The target was adenine phosphoribosyltransferase from Rhabditida.

Target sequence: MKLMRNPSLVDELCKTVAEHVRAEIPVPVNAVCGLESRGFLFGPPIAIALNVPFIPIRKKGKLPGKVLQASYKKEYGEDTLEMQADALDAQSKVLLVDDLLATGGTLAAAIELIEKAGGEVVEAFILVQLTYLNPLAHIPKHAPVFSLIEIDHQ

Starting nanobody, numbered sequentially along the chain: QVQLVESGGGLVQPGGSLRLSCAASGFTIGRSFMSWVRQAPGEGFEWVSSIYKRGIAYDGDSAKGRFTTSRDDAKNTLYLQMSNLQPEDTGVYYCATLGLDDDLDLGWSWGQGTQVTVSS

Modelled complex:
């Protein structure tokens, strides 16, 4: 992932996201969830900058203990996302982070999973949205999506 | 293809001002994450400021109160207004943008830089 090859810029990018959260999200974020695998690269630095826990969302079978699951369709079948069942609760106000929003299936499943765990997604923060794929059509309207970069052509 | 061309650098006395420009082509600056980054001789890169959609700018510690980042979406150009310049502000100033390559990998694209020298 070429993004990670400039550590000073990654550090400042993650601090910029933390400032965005403080300035623009009207409720205090108290957890960051990140999607495997690229969300694990910049999600933890954001969580550190906000001084909140980071909660990984992984593909099926990779987390220890009791898990909650949500599935989404892909071109050839389904994938399943997991979260540890005790990671969130009804007081959790979650910033959900990922690097790329293309068709929206993975993000929709991650939002569902956080809600099954009792948490609320106060914002899905995405580095890059491919708007030409209309990903927001597949995302619940109650879950706000914010993208740092929008690409409107293939 | 993404191209970034910085200009407006030069020699200025301490306390002086400069306005840097970054002309962008190959993408829409108003939908992008744009940064000013500087490098003093023999040192690493230091983030100066960033601006993203809606025109909201975030400043690094060295820029707060002295530098203003803005953009003109119609001209596809990023600006850095620098004031009260000091010798420690001397360096090459780059604009940078985060984007996707053909393999959908995120990376930074850079301009050639423009030299700022603050000296008596």
């Amino acid at each position: 992932m070429k993004l990670m090859r400039n550590p000073s810029l990654v550090d400042e990018l993650c601090k910029t996201v933390a400032e965005h959260v403080r300035a623009e999200i009207p409720v205090p974020v108290n957890a960051v969830c990140g999607l495997e695998s690229r969300g694990f690269l910049f999600g933890p630095p954001i969580a550190i900058a906000l001084n909140v826990p980071f909660i990984p969302i992984r593909k099926k079978g990779k987390l220890p203990g009791k898990v909650l699951q949500a599935s989404y369709k892909k071109e050839y079948g389904e994938d399943t996302l997991e979260m540890q069942a005790d990671a969130l609760d009804a007081q959790s106000k979650v910033l959900l982070v990922d690097d790329l929003l293309a068709t929206g299936g993975t993000l929709a499943a991650a939002i569902e999973l956080i809600e099954k765990a009792g948490g609320e997604v106060v914002e899905a923060f995405i580095l890059v949205q491919l708007t030409y794929l209309n990903p927001l059509a597949h995302i619940p309207k109650h879950a706000p999506v914010f993208s740092l970069i929008e690409i409107d052509h293939q | 293809q993404v191209q970034l061309v910085e200009s407006g650098g030069g020699l200025v006395q301490p306390g002086g001002s400069l306005r840097l420009s970054c002309a962008a082509s190959g993408f829409t600056i108003g939908r992008s994450f744009m940064s000013w980054v500087r490098q003093a001789p023999g040192e690493g890169f230091e983030w100066v400021s960033s601006i993203y959609k809606r025109g909201i700018a975030y400043d690094g510690d060295s820029a707060k109160g002295r530098f203003t980042t803005s953009r003109d979406d119609a001209k596809n150009t990023l600006y850095l207004q620098m004031s009260n310049l000091q010798p420690e502000d001397t360096g090459v100033y780059y604009c940078a943008t985060l984007g996707l390559d053909d393999d959908l990998d995120l990376g930074w694209s850079w301009g050639q830089g423009t030299q700022v020298t603050v000296s008596s």

All structures and binding effects here came from computation, not from measurement.

Round 1 examined L100->F and D105->L in the nanobody's CDR3 loop. Predicted binding was diminished. F100 kept the leucine's contacts with target V128 and I151 and added the target's own L100. But D105 had rested against target M1 and K2, hydrogen bonding to the K2 backbone, and leucine, whose side chain cannot hydrogen bond, made no lasting contact. Binder L106 also slipped off target L3 and L127.

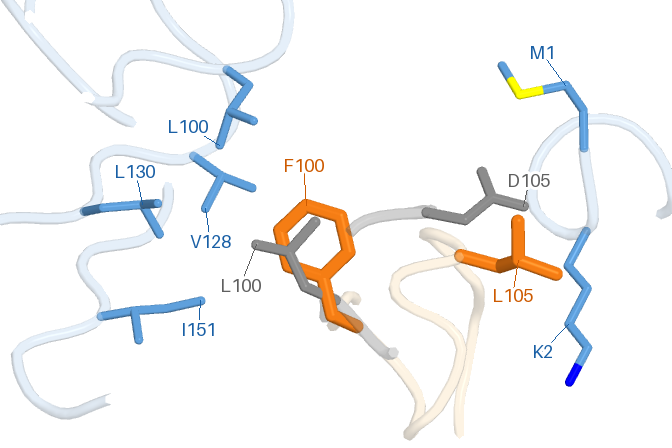
L100->F and D105->L near target M1, K2, V128 and I151, with old side chains in gray, new ones in orange and target residues in blue. The close-ups each come from a single predicted structure, whose polar contacts are dashed; the text counts only contacts that most of the models share.

When the binder carried R31->N in CDR1 with L106->F and W108->G in CDR3, in round 2, its predicted affinity fell sharply. No reliable complex emerged. In the parent, still the starting design, R31 formed a salt bridge with target D152, while L106 and W108 both gripped target L3. Losing a charge and a large ring while enlarging the leucine may have disturbed too much at once.

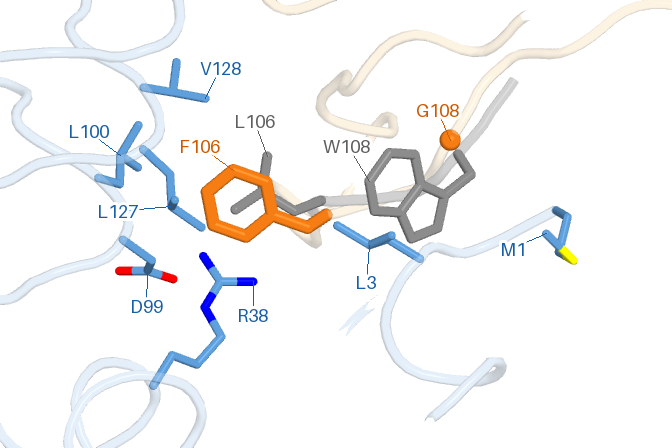
L106->F and W108->G near target L3, L127 and V128.

The computed verdict on round 3, L98->I and L106->E in CDR3, was greatly reduced binding. Again the binder could not be placed with confidence. L98 had touched target L3 and I149, and L106 had nestled among L3, L127 and V128. A carboxylate would probably be costly to bury in such greasy surroundings.

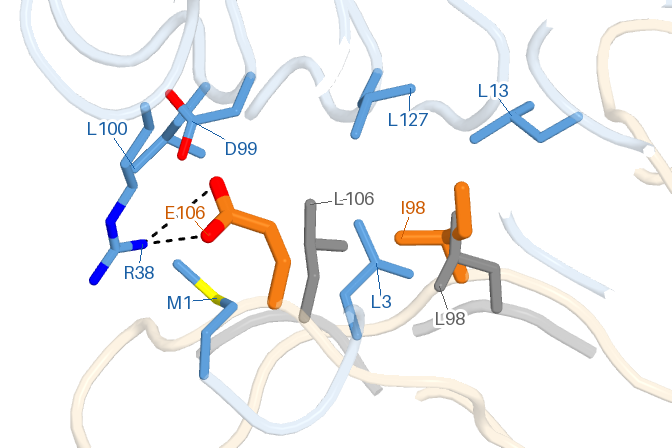
L106->E and L98->I near target L3, L13 and L127.

With S32->G, L100->R, D105->F and L106->F applied in round 4, modelled binding was much weaker. There was no trustworthy structure to inspect. S32, in CDR1, had only grazed the target, so the likelier trouble lay in CDR3, where arginine replaced a leucine facing hydrophobic target V128 and I151, and rings replaced D105 and L106.

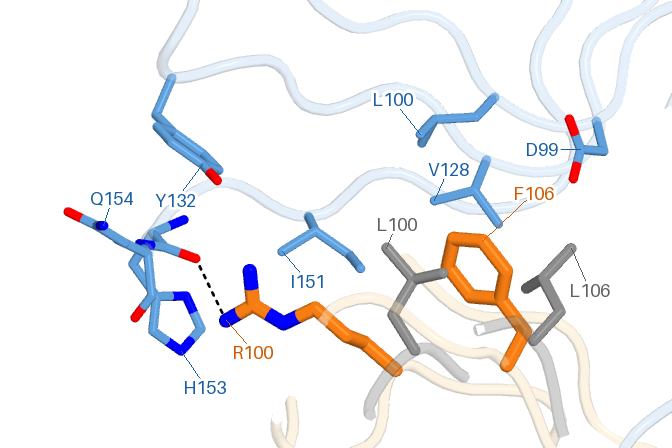
L106->F and L100->R near target D99, V128 and I151.

Round 5 tested L100->S and L106->I, and predicted binding declined. The small, polar serine lost target V128 and hardly reached I151. I106 kept the backbone hydrogen bond with target L3 and the contact with V128, but traded packing against L3 and L127 for D99. Thinner hydrophobic coverage was a plausible cause.

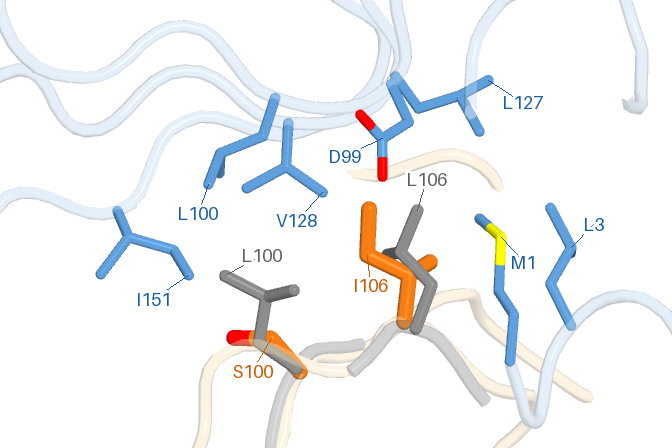
L106->I and L100->S near target L3, D99, V128 and I151.

Given R31->K in CDR1 and K53->R in CDR2, in round 6, the binder's expected affinity rose. Both swaps kept a positive charge facing the acidic end of the target. K31 preserved the backbone hydrogen bond with target E150 and the salt bridge with D152. R53 held on to the E150 salt bridge and the hydrogen bond to the S147 backbone, and lay against L148 and E150 instead of F146. Its broad guanidinium group may have fitted that strand better, although the mutations were not tested separately. This design became the parent.

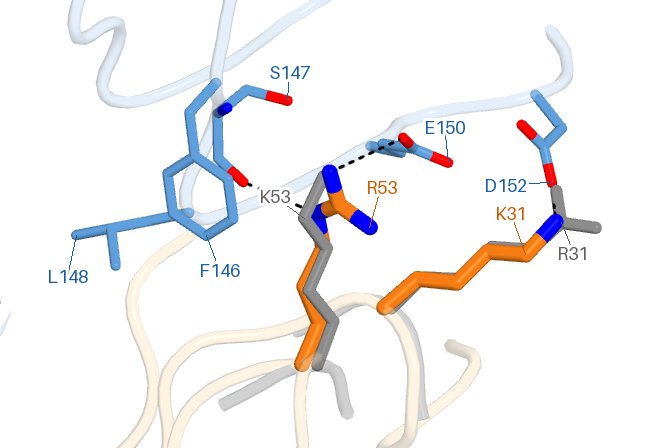
K53->R and R31->K near target S147, L148, E150 and D152.

For round 7, S32->G and F33->M in CDR1 with D101->E in CDR3, the prediction was far poorer binding. F33 had spanned target E12, L13, T16, L148 and I149, whereas the slimmer methionine reached only L13 and L148. G32 remained peripheral and E101 kept the salt bridge with target K2. CDR3 gained bonds to target R38, but binder L100 left V128. Lost packing, with nothing nearby filling the gap, may have outweighed the gains.

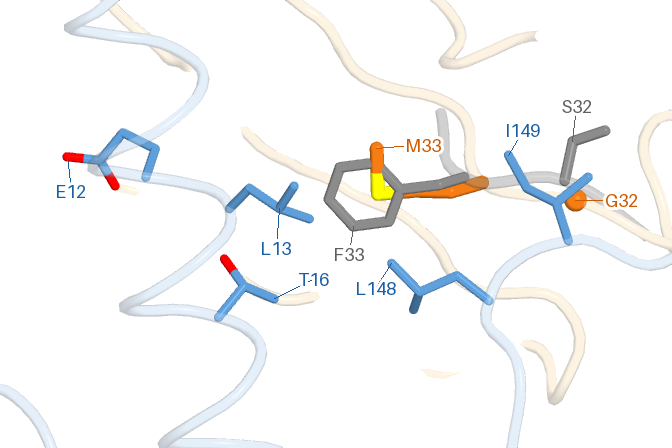
F33->M and S32->G near target L13, T16, L148 and I149.

With S50->R and R53->K in CDR2, plus D101->Y and L104->I in CDR3, round 8 was predicted to bind less well. R50 turned a hydrogen bond with target E12 into salt bridges with E12 and E19, and I104 gained a backbone hydrogen bond to R38. Against that, K53 gave up arginine's packing on target L148 and E150, and uncharged Y101 forfeited the K2 salt bridge. New salt bridges did not guarantee a better design.

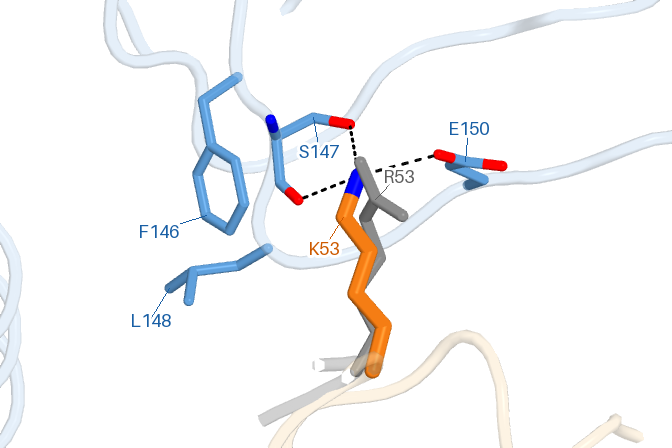
R53->K near target F146, S147, L148 and E150.

Round 9 looked at F33->A and D105->E, which lowered computed binding. Alanine vacated the ring's space between the target's helix and strand, only brushing L148 and I149. The longer E105 lost the hydrogen bond to the target K2 backbone. Binder Y52 picked up target T16 but let go of H20 and F146, suggesting that it compensated poorly for the missing ring.

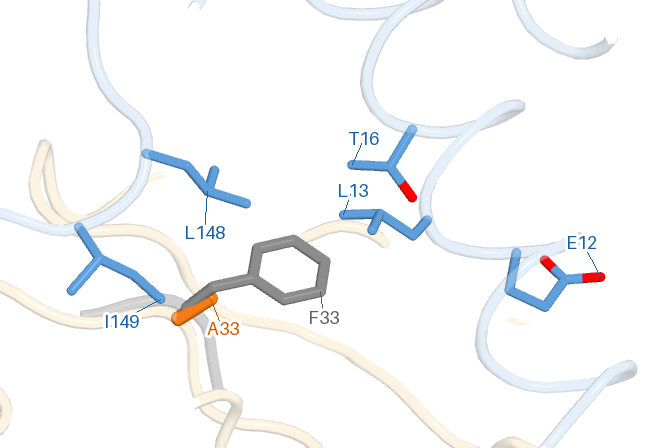
F33->A near target L13, T16, L148 and I149.

Once the binder carried F33->A, Y52->W and G107->Y, in round 10, its predicted affinity increased. A33 touched only target L148, but in CDR2 things changed considerably. Y52 had hydrogen bonded to target H20 and leaned on F146 and L148, and the larger W52 spread across T16, V17, H20, F125, F146 and L148. In CDR3, Y107 packed against target K2, which glycine had scarcely met. The alanine may have made room for the tryptophan, or the tryptophan may simply have covered its cost. All three mutations passed into the new parent.

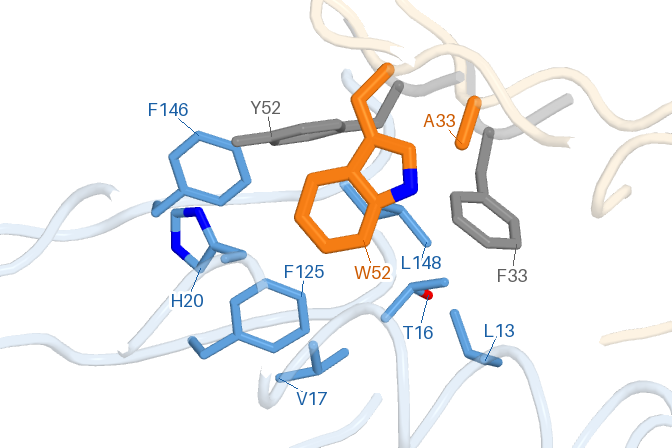
Y52->W and F33->A near target T16, V17, H20, F125, F146 and L148.

The modelled verdict on L100->Q and L106->A, in round 11, was severely reduced binding. Q100 still touched target I151, though with a polar side chain. A106 retained its hold on target L3 but abandoned M1, D99, L127 and V128. A methyl group was probably too small to fill this hydrophobic site.

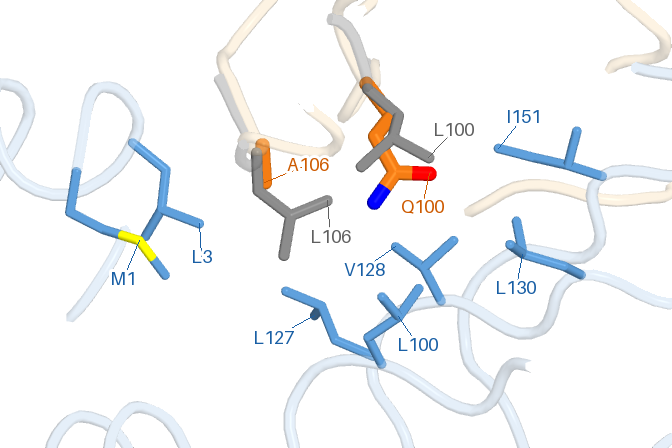
L106->A and L100->Q near target L3, L127, V128 and I151.

With Y58->N in CDR2 and L106->W in CDR3, round 12 showed a steep drop in predicted binding. No dependable binding arrangement was found. Y58 had lain along the target helix at T16, E19 and H20, a surface asparagine could hardly cover, and tryptophan may have crowded the leucine's site.

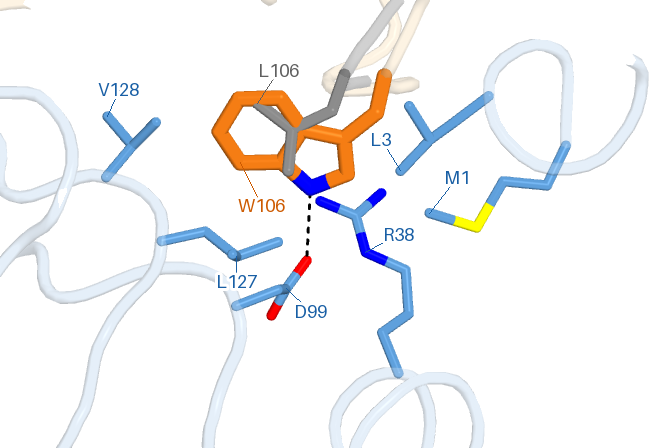
L106->W near target L3, D99, L127 and V128.

Round 13 examined I56->K in CDR2 alongside D105->E, L106->I and W108->F. Predicted binding was enhanced. F108 dropped tryptophan's hydrogen bond to the target L3 backbone and its contact with L13, but kept L3, N6 and L9 and reached V10. I106 stayed among target L3, D99, L127 and V128, though without M1 or the backbone bond to L3. K56 and E105 touched the target more lightly than their predecessors, while binder A33 gained a backbone hydrogen bond with target L148. These contacts did not clearly explain the gain, and both E105 and I106 had appeared in weaker designs, so context probably mattered. This became the parent.

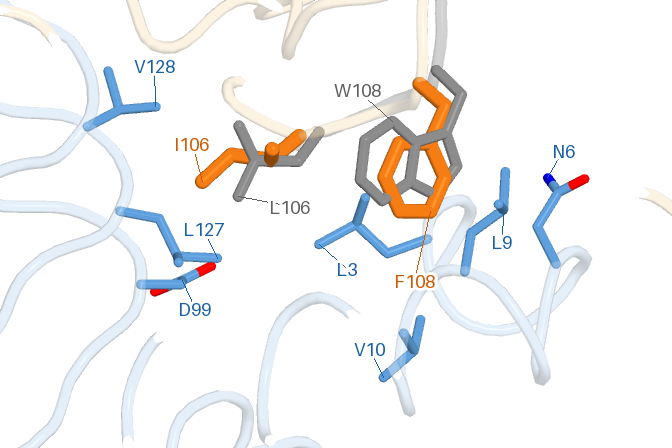
L106->I and W108->F near target L3, L9, V10, L127 and V128.

When the binder took on S32->M, R54->D and I106->W in round 14, its expected affinity plunged. Locally, little looked amiss: M32 reached target I149, D54 kept arginine's contact with F146, and W106 retained its neighbors while adding hydrogen bonds with L3 and D99. Elsewhere, binder A33 lost its bond to target L148, and framework residues V37 and F45 lost their holds on L9 and S8, respectively. The added bulk may have nudged the whole nanobody out of position.

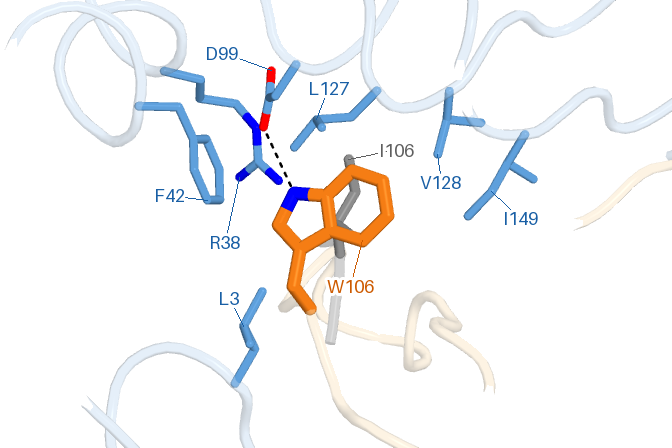
I106->W near target L3, D99, L127 and V128.

Round 15 combined W52->L, R54->G, K56->T and L104->Y, and the computed verdict was much weaker binding. Of the tryptophan's broad footprint, L52 kept only target H20 and F146. G54 lost F146, and T56 stayed marginal. Y104 added target L130, but that apparently could not offset the stripped-down CDR2.

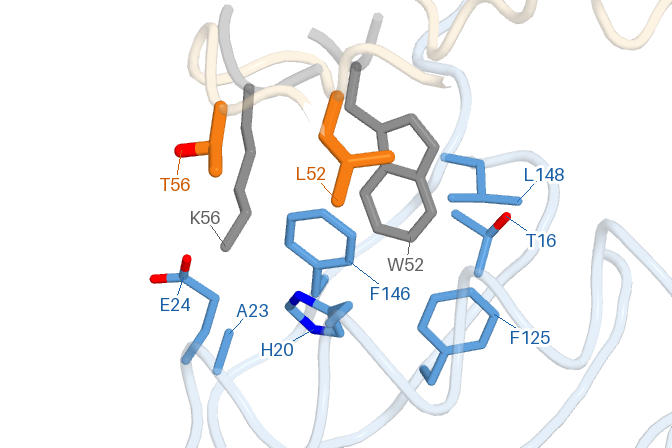
W52->L and K56->T near target T16, H20, E24, F125 and F146.

With R53->N and D101->E applied in round 16, predicted binding was reduced. E101 preserved the salt bridge with target K2. N53 still hydrogen bonded to the target S147 backbone but, being short and neutral, lost the E150 salt bridge and the packing on L148 and E150. That made position 53 the likelier cause.

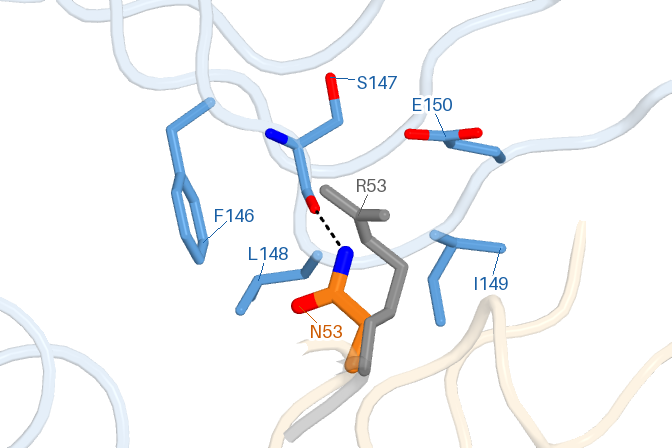
R53->N near target S147, L148 and E150.

Round 17 tested S32->F, L98->M, L100->H and F108->L. Modelled binding was greatly diminished. F32 and M98 gained a little contact with target I149 and L148, respectively. However, H100 left target L100 and I151 for L130, and L108 gave up N6, L9 and V10, keeping L3 and forming a backbone bond with M1. Binder I106 and Y107 also lost contacts, suggesting that CDR3 had shifted.

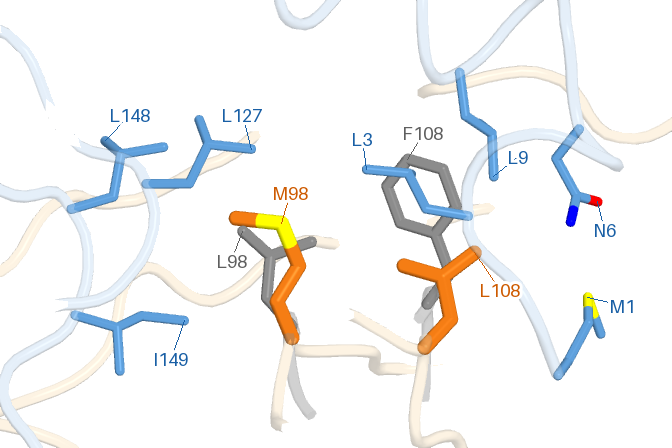
F108->L and L98->M near target M1, L3, L9, L148 and I149.

The best design overall came from round 13. It accumulated the mutations of rounds 6, 10 and 13, had a confidently modelled interface, and was predicted to bind far better than the starting nanobody.

Final sequence: QVQLVESGGGLVQPGGSLRLSCAASGFTIGKSAMSWVRQAPGEGFEWVSSIWRRGKAYDGDSAKGRFTTSRDDAKNTLYLQMSNLQPEDTGVYYCATLGLDDDLEIYFSWGQGTQVTVSS

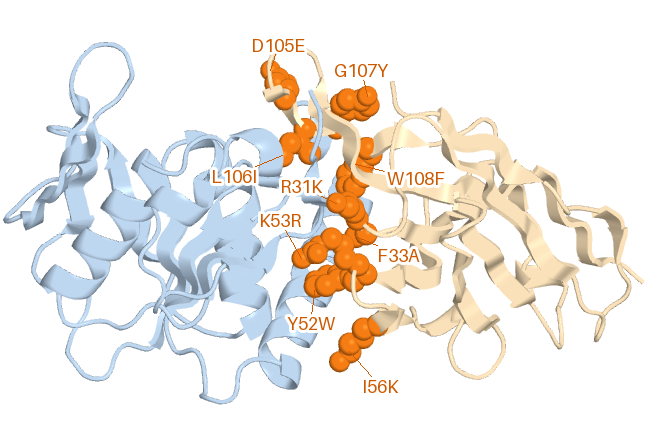
The whole final complex, with the target in pale blue, the binder in pale orange and the side chains that differ from the start as orange spheres.

For this target, the predictions favored broad hydrophobic packing with well-placed charges alongside, though every lesson came from mutations made in groups. In the binder, they favored tryptophan at 52, paired with alanine at 33, to cover the target surface from T16 and H20 across to F125, F146 and L148, with Y58 along the helix. They favored leucine or isoleucine at 106 among target L3, L127 and V128, leucine at 98 and 100 against I149 and I151, and an aromatic ring at 108 beside L3 and L9. Among the charges, they favored R53 facing target E150, K31 facing D152 and D101 facing K2.

The predictions disfavored designs with a tiny, charged or aromatic residue at binder position 106, a replacement for L100 or S32, a smaller side chain at 52, no ring at 108 or no positive charge at 53. Above all, they favored keeping the whole interface seated over adding a contact in one spot.